Mutating an antibody Fv against a DUF596 protein

The target was a DUF596 domain-containing protein from Betaproteobacteria: MISEERYKFIVTHARGMALDVIWLYLEDDSCSYSDRQNKFLWILKRMLDARIISLAKNGSILDKPADAIINDFKKSFPEQDENVNNGMWFFLDSCPTGIGWNMPDGSIDWA

The starting antibody had these heavy (HC) and light (LC) variable domains, each numbered sequentially: VH: QITLKESGPTLVKPTQTLTLTCTFSGFSLSTSGMWVSWIRQPPGKALEWLASIYYLDRKFYNPSLKSRLTVTKDTSKNQVVLTMTNMDPVDTATYYCARGYRVSLDYWGQGTLVTVSS VL: DIQMTQSPSSLSTSVGDRVTITCRASQDISTWLAWYQQKPGKAPKLLIYDAKKLQSGVASRFSGSGSGTDFTFTISSLQPEDVATYFCQQLRINQQTFGQGTKLEIK

Here is the predicted structure of the unmutated complex.
Amino acid sequence: MISEERYKFIVTHARGMALDVIWLYLEDDSCSYSDRQNKFLWILKRMLDARIISLAKNGSILDKPADAIINDFKKSFPEQDENVNNGMWFFLDSCPTGIGWNMPDGSIDWA
Amino acid sequence: QITLKESGPTLVKPTQTLTLTCTFSGFSLSTSGMWVSWIRQPPGKALEWLASIYYLDRKFYNPSLKSRLTVTKDTSKNQVVLTMTNMDPVDTATYYCARGYRVSLDYWGQGTLVTVSS
Amino acid sequence: DIQMTQSPSSLSTSVGDRVTITCRASQDISTWLAWYQQKPGKAPKLLIYDAKKLQSGVASRFSGSGSGTDFTFTISSLQPEDVATYFCQQLRINQQTFGQGTKLEIK
């Protein structure tokens, strides 16, 4: 897994951006495609649990438990790293969710 | 309104370096999933991808031309610059810049014809 | 490198006919494929992205299908304004390749 310090760095520098940026920051933190997927999902779950982000599909915020969302995401990853296409896969319909950043005033900054 | 426009010399001598500028409006390269690509088309021939520049200054080059190409951006001016060294008459083509958004090149400049002759 | 083989290289058919153009990738490219229309002297226009998604503002007679290595572009009923050259493009960002093109004409 990644350190607390690295987690805070990634969250800070990905804020306001789409999911692909989190994936890109993990390139040097990961030893394999599987390891990178696990670290990505761990960060995503942690941000959901901390209410830093909201996740949506087709204009609707997902109304299910964080663990269910993470499980759907795990099943949705392409079988091969090449088909994540340097993060562009996160913009396809086969990616289960888009990301919004929760703001202090209660609004959501959708990426 | 999203627009892109290519500018630079239209005539270049063999061995010289070509520098083309893509000036765009209506979007930002600071946004995830955005990129700008350079593509060329010799008269009457197929399109050939040259280079792309993506968020966080990630750059991708056509492997067959990589040693001759450099792509850079100036986000303050909404510009992407292509440099291609050692031009040859076979490089005569219309050069396009195009916006990549997510998974496609959805807006293209009008193109600029660059002729390489002595 | 990923090679894109497009066929046919040219096609002549009648208004109202169904047109089918194919692209084959030398490797699995999932759905990373787009289709473009290009008229003489003009920049390409995006028609289809992600193998099968219709670009906004594009007529519904245009469609795409396929994944992996075999892709098909279809015009359900050819119109006079569809005379153009059509290109596929594989869109792996680190190595992007266009098909050779299909010149479509009306008999």

Every structure and effect described here was predicted by computation, not measured.

The first trial combined HC Val103Pro, LC Trp32Phe and LC Ile93Lys. The predicted effect was negative against the parent, meaning the best design so far, here the starting antibody. Lacking tryptophan's ring NH, LC Phe32 lost the hydrogen bond to the target's Asn83 backbone, and it no longer reached Met88 or Trp89. LC Lys93 traded target Asn86 for Glu82, while HC Pro103 stayed against target Leu92.

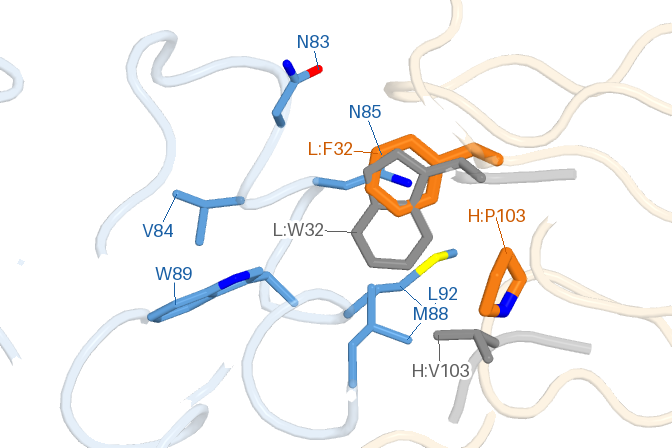
LC Trp32Phe and HC Val103Pro near target Asn83, Met88, Trp89 and Leu92, with old side chains gray, new ones orange and target residues blue. Throughout, dashed lines are the polar contacts of just the one model drawn; a bond that most other predictions lack is treated as absent in the text.

HC Arg102Gly, LC Leu91Gly and LC Asn94Arg came next and gave a large predicted loss. The variant could not be placed reliably, so its contacts were unknown. In the parent, HC Arg102 lay against target Phe91 and the LC Leu91 backbone hydrogen-bonded to target Asn85; glycines may have loosened both loops.

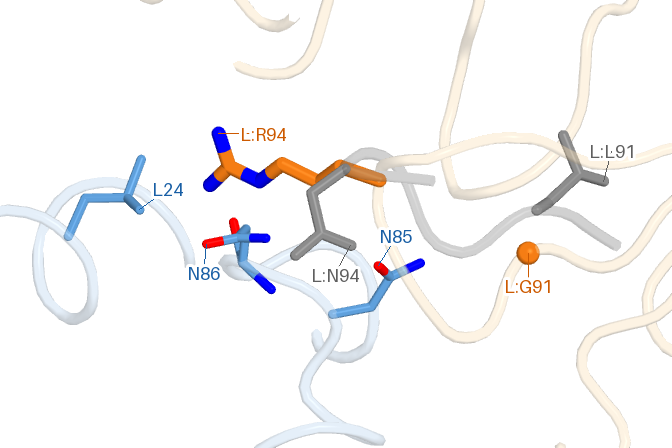
LC Asn94Arg and Leu91Gly, overlaid on the parent's pose, with target Leu24, Asn85 and Asn86.

HC Ser30Phe, HC Tyr55Trp and LC Arg92Lys were together predicted to impair binding. The larger HC rings found no new partners beyond target Met17 and Val21. LC Lys92 only grazed target Glu82 and Asn83, where arginine had packed against the former and hydrogen-bonded to the latter.

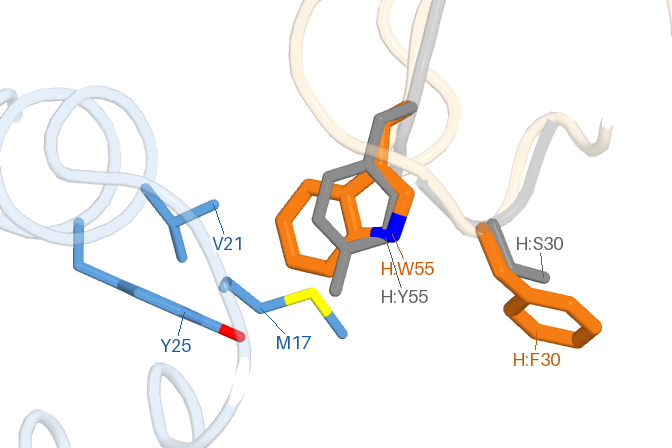
HC Tyr55Trp and Ser30Phe beside target Met17, Val21 and Tyr25.

LC Asp28Ser alone was predicted to be harmless, but was not kept. Aspartate had merely brushed target Asn83 and serine made no lasting contact, suggesting that little depended on this position.

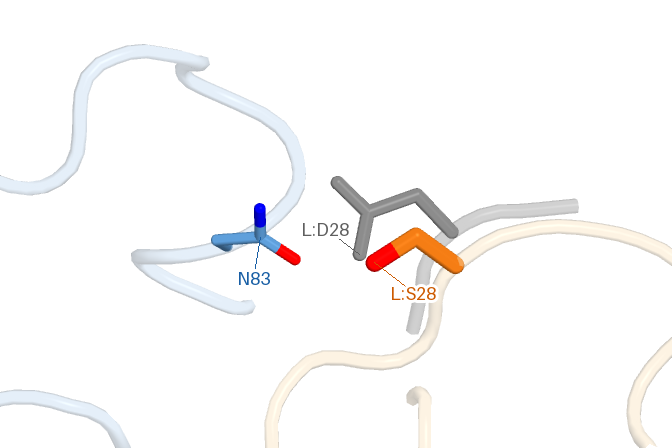
LC Asp28Ser with target Asn83.

With HC Gly33Leu, HC Phe60Trp and LC Trp32Tyr, predicted affinity was about unchanged. LC Tyr32, also an aromatic hydrogen-bond donor, preserved the bond to the target's Asn83 backbone and most of the packing. HC Trp60 stayed on target Asn86 and HC Leu33 reached target Phe91, while HC Tyr54 left target Met88.

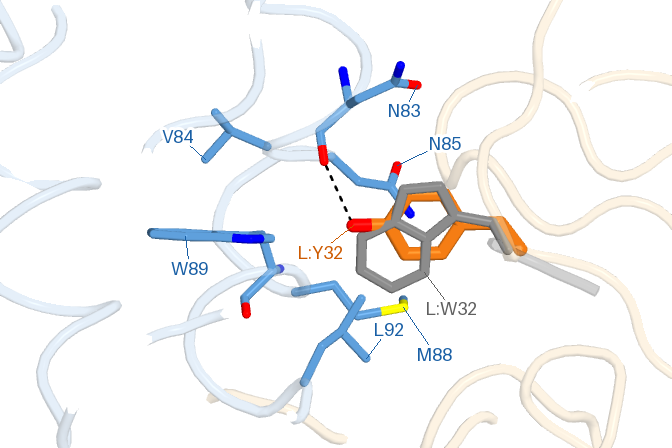
LC Trp32Tyr among target Asn83, Asn85, Met88, Trp89 and Leu92.

Tried by itself, LC Arg92Lys had a neutral predicted effect. Lysine retained the positive charge and the hydrogen bond to target Asn83, though not the packing on Glu82. The third trial's loss therefore probably involved its HC mutations.

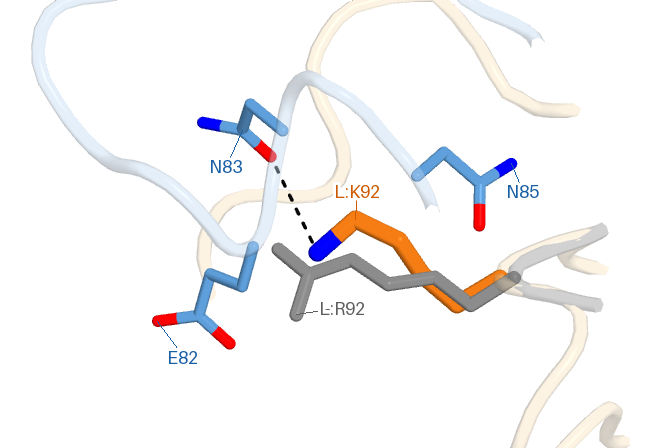
LC Arg92Lys near target Glu82, Asn83 and Asn85.

HC Gly33Tyr, HC Tyr54Leu and LC Lys53His left predicted binding much the same. HC Leu54 gave up a hydrogen bond to target Asp20, and LC His53 a salt bridge to target Asp93, while HC Tyr33 met target Phe91. Either those polar links mattered little or the new packing offset their loss.

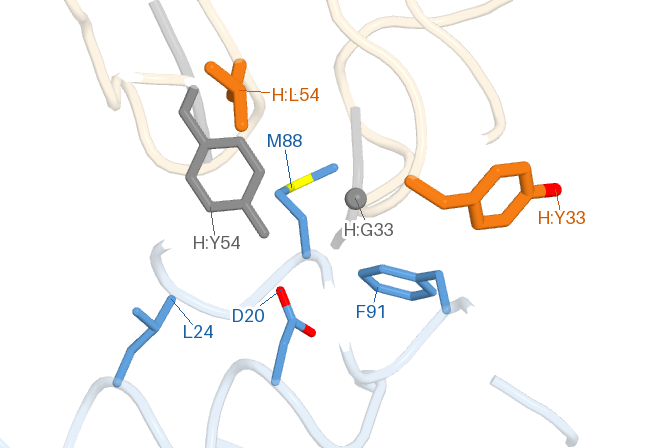
HC Tyr54Leu and Gly33Tyr with target Asp20, Leu24, Met88 and Phe91.

The single mutation HC Gly33Val was predicted to be harmful. Valine rested against target Phe91, which glycine had hardly reached, so the contacts did not explain the result. Its branching close to the backbone may have suited the loop poorly, since leucine and tyrosine had been tolerated, albeit alongside other mutations.

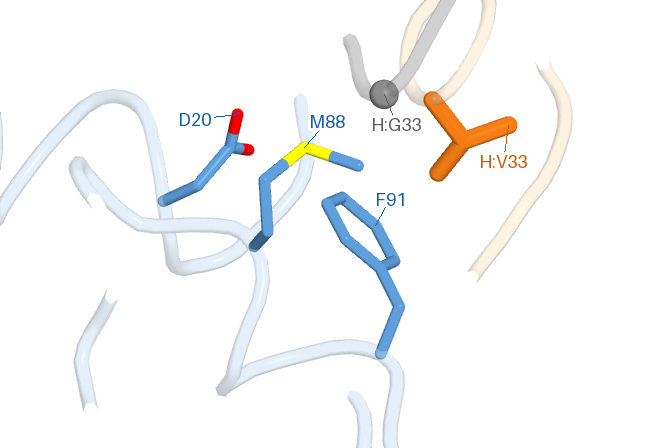
HC Gly33Val beside target Asp20, Met88 and Phe91.

Predicted affinity with LC Ser30Leu, Thr31Leu and Asp50Tyr was far lower. No dependable model of the complex emerged. The original small, polar residues had sat by target Asn83 and Leu92, so added bulk may have crowded that surface.

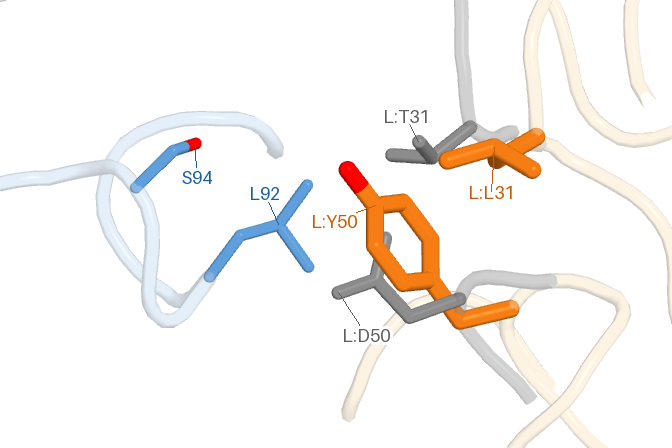
LC Asp50Tyr and Thr31Leu with target Leu92 and Ser94.

LC Trp32Phe, Arg92Met and Ile93Leu produced a predicted gain, and this variant became the parent. LC Phe32 lost the bond to target Asn83 but this time held on to Met88 and Trp89 as well as Asn85 and Leu92. LC Met92 lay against target Asn85 instead of Glu82 and Asn83. LC Leu93 kept its backbone bond to target Asn85 and shifted its packing from Asn86 to Met88. Because LC Phe32 had also appeared in a predicted loss, the gain plausibly depended on how these nonpolar side chains fitted together.

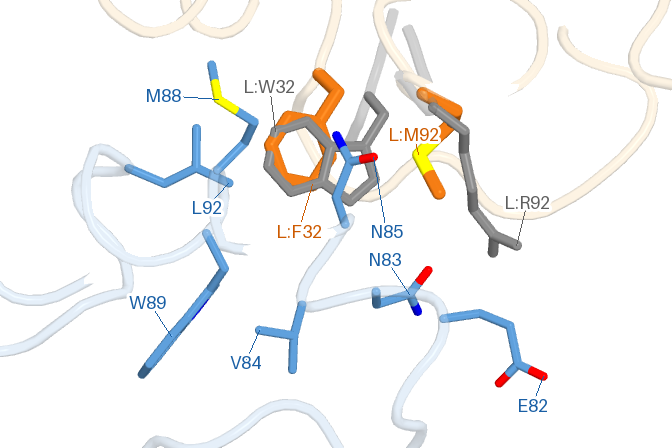
LC Trp32Phe and Arg92Met among target Glu82, Asn83, Asn85, Met88, Trp89 and Leu92.

On the new parent, HC Arg58Thr, LC Asp28Asn and LC Phe32Gly had a negative predicted effect. Glycine removed the ring covering target Asn85, Met88, Trp89 and Leu92. The short HC Thr58 lost target Leu24 and the hydrogen bonding to Asn86, and LC Asn28 lost the bond that aspartate made to target Asn83 in this parent. Any of these could have contributed.

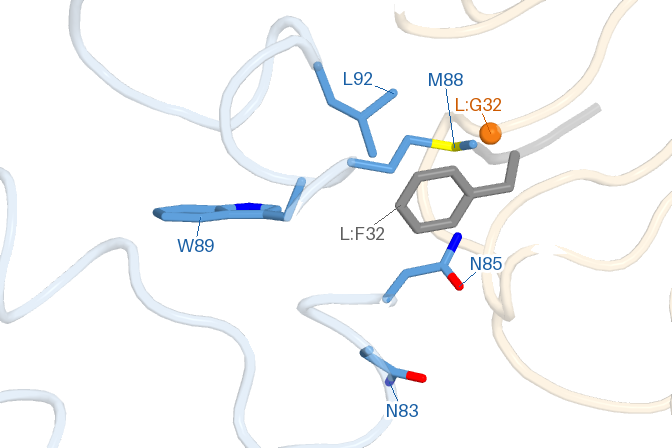
LC Phe32Gly with target Asn85, Met88, Trp89 and Leu92.

LC Phe32Trp, Met92Asn and Gln95Pro were predicted to impair binding severely, leaving the variant's position too uncertain to read contacts. Tryptophan had fitted in the starting antibody, so likelier causes were the removal of methionine from beside target Asn85 or a proline distorting the loop.

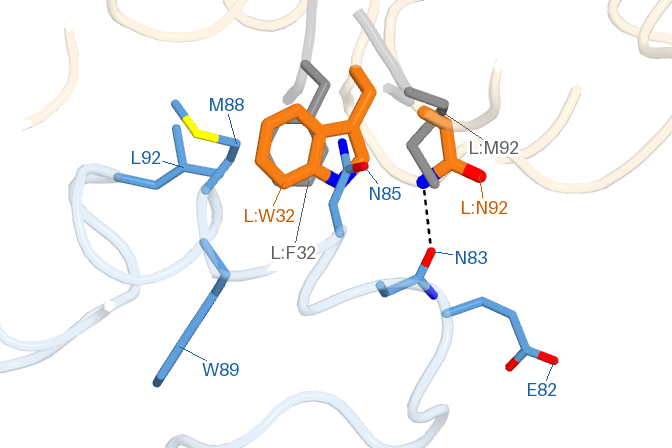
LC Phe32Trp and Met92Asn near target Asn83, Asn85, Met88 and Trp89.

A trial of HC Tyr54His, HC Arg102His and LC Leu93Asp brought a large predicted loss. HC His102 still met target Phe91, but HC His54 and LC Asp93 both lost target Met88. The LC Asp93 backbone still bonded to target Asn85, suggesting that this bond could not compensate for stripping nonpolar cover from Met88.

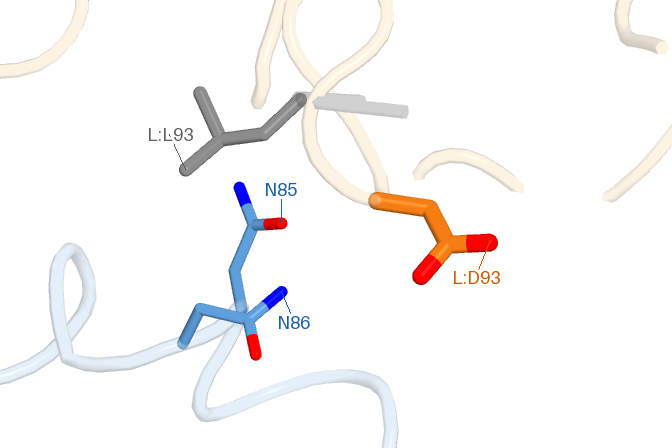
LC Leu93Asp by target Asn85 and Asn86, with the parent overlaid on the variant's pose.

For HC Arg58Leu, LC Phe32Gly and LC Asp50Leu, the predicted effect was strongly negative. LC Leu50 removed a like-charge pairing with target Asp93 and settled against Leu92. Any benefit was apparently outweighed, as the LC Phe32 packing vanished again and HC Leu58 only skimmed target Leu24 and Asn86.

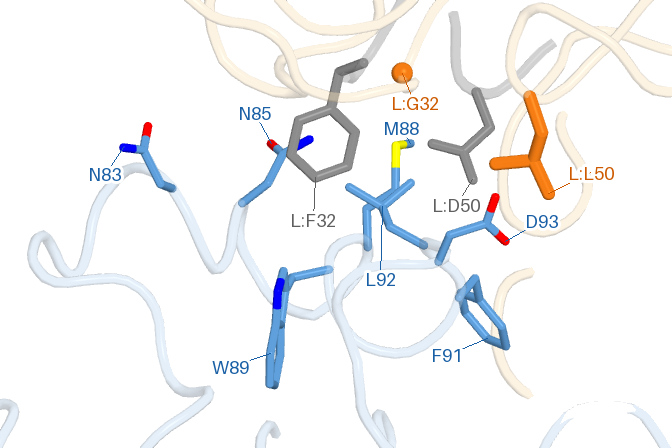
LC Phe32Gly and Asp50Leu with target Met88, Trp89, Leu92 and Asp93.

HC Ser32Met, LC Phe32Met and LC Met92Leu lowered predicted affinity. HC Met32 reached target Phe91 and Ala111 but sacrificed serine's hydrogen bond to the Ala18 backbone. LC Leu92 stayed on target Asn85, whereas LC Met32 retained only target Leu92, suggesting that a flexible chain was a poor substitute for a flat ring.

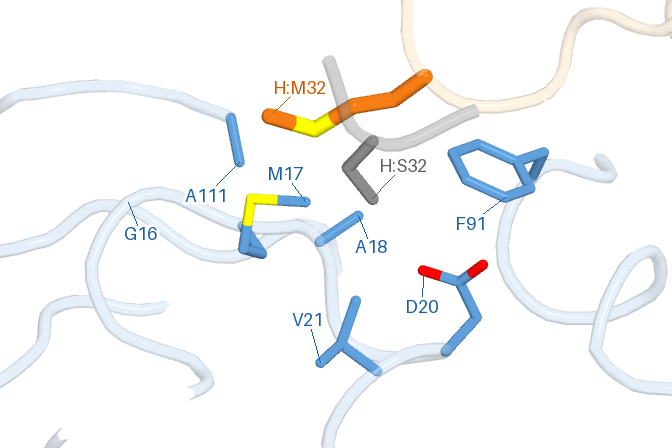
HC Ser32Met among target Met17, Ala18, Phe91 and Ala111.

HC Thr31Lys, HC Met34Ile and LC Met92Lys were predicted to be harmless, and the parent stayed. HC Lys31 gained contact with target Met17, HC Ile34 remained off the interface, and LC Lys92 exchanged packing on target Asn85 for a hydrogen bond to Asn83. Polar contacts gained and lost elsewhere may have balanced out.

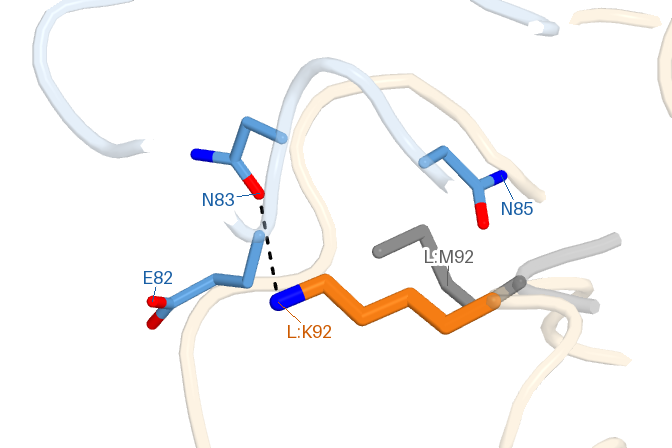
LC Met92Lys beside target Glu82, Asn83 and Asn85.

HC Tyr55Leu, alone, was predicted to improve binding and was kept. Leucine held target Val21 while giving up Met17 and a hydrogen bond to Asp20. Meanwhile HC Tyr54 bonded to target Asp20, and HC Leu56 settled against target Leu24 and Tyr25. The smaller side chain may have let its neighbours fit this helix better.

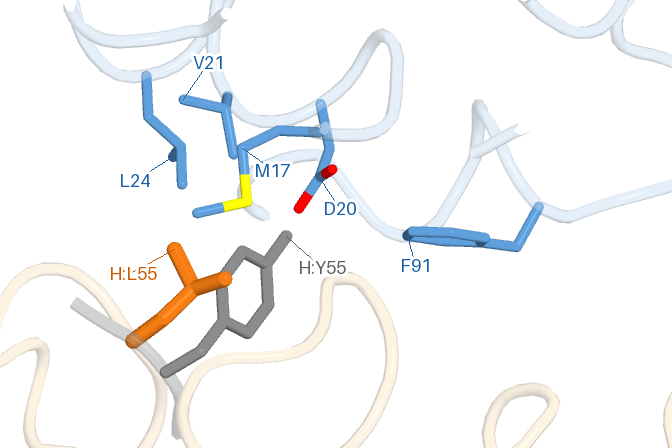
HC Tyr55Leu with target Met17, Asp20, Val21 and Leu24.

The best design carried HC Tyr55Leu with LC Trp32Phe, Arg92Met and Ile93Leu, for a large predicted gain over the start: VH: QITLKESGPTLVKPTQTLTLTCTFSGFSLSTSGMWVSWIRQPPGKALEWLASIYLLDRKFYNPSLKSRLTVTKDTSKNQVVLTMTNMDPVDTATYYCARGYRVSLDYWGQGTLVTVSS VL: DIQMTQSPSSLSTSVGDRVTITCRASQDISTFLAWYQQKPGKAPKLLIYDAKKLQSGVASRFSGSGSGTDFTFTISSLQPEDVATYFCQQLMLNQQTFGQGTKLEIK

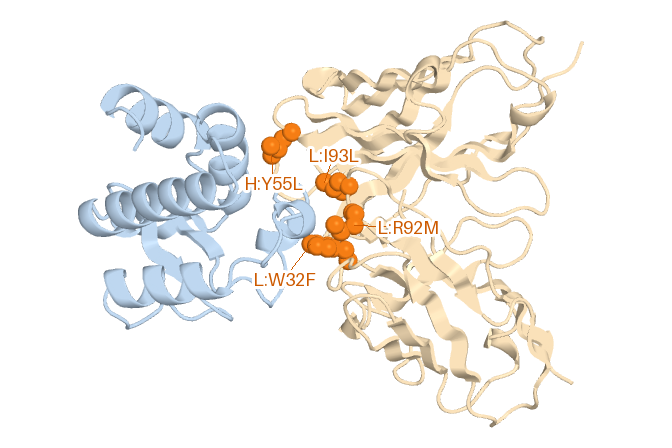
The final complex, with the target pale blue, the antibody pale orange and the mutated side chains as orange spheres.

Overall, the predictions favored nonpolar cover for target Met88, Trp89 and Leu92. That meant an aromatic ring at LC position 32, with LC Leu93, HC Trp35 and HC Tyr54 gathered around target Met88. Next to this patch, the backbones of LC residues 91 and 93 hydrogen-bonded to target Asn85, while LC position 92 accepted long side chains, charged or not. Along target Ala18 to Glu27, they favored a small hydrogen-bonding serine at HC position 32, leucines at HC positions 55 and 56, and HC Arg58, long enough to lie across target Leu24 and, in some models, pair with Glu27.

The clearest single mutation to avoid was HC Gly33Val. Predicted losses also accompanied a nonaromatic residue at LC position 32, a charge at LC position 93, glycine or proline introduced into either chain's third binding loop, and added bulk at LC positions 30, 31 and 50, although these were only tried in combinations.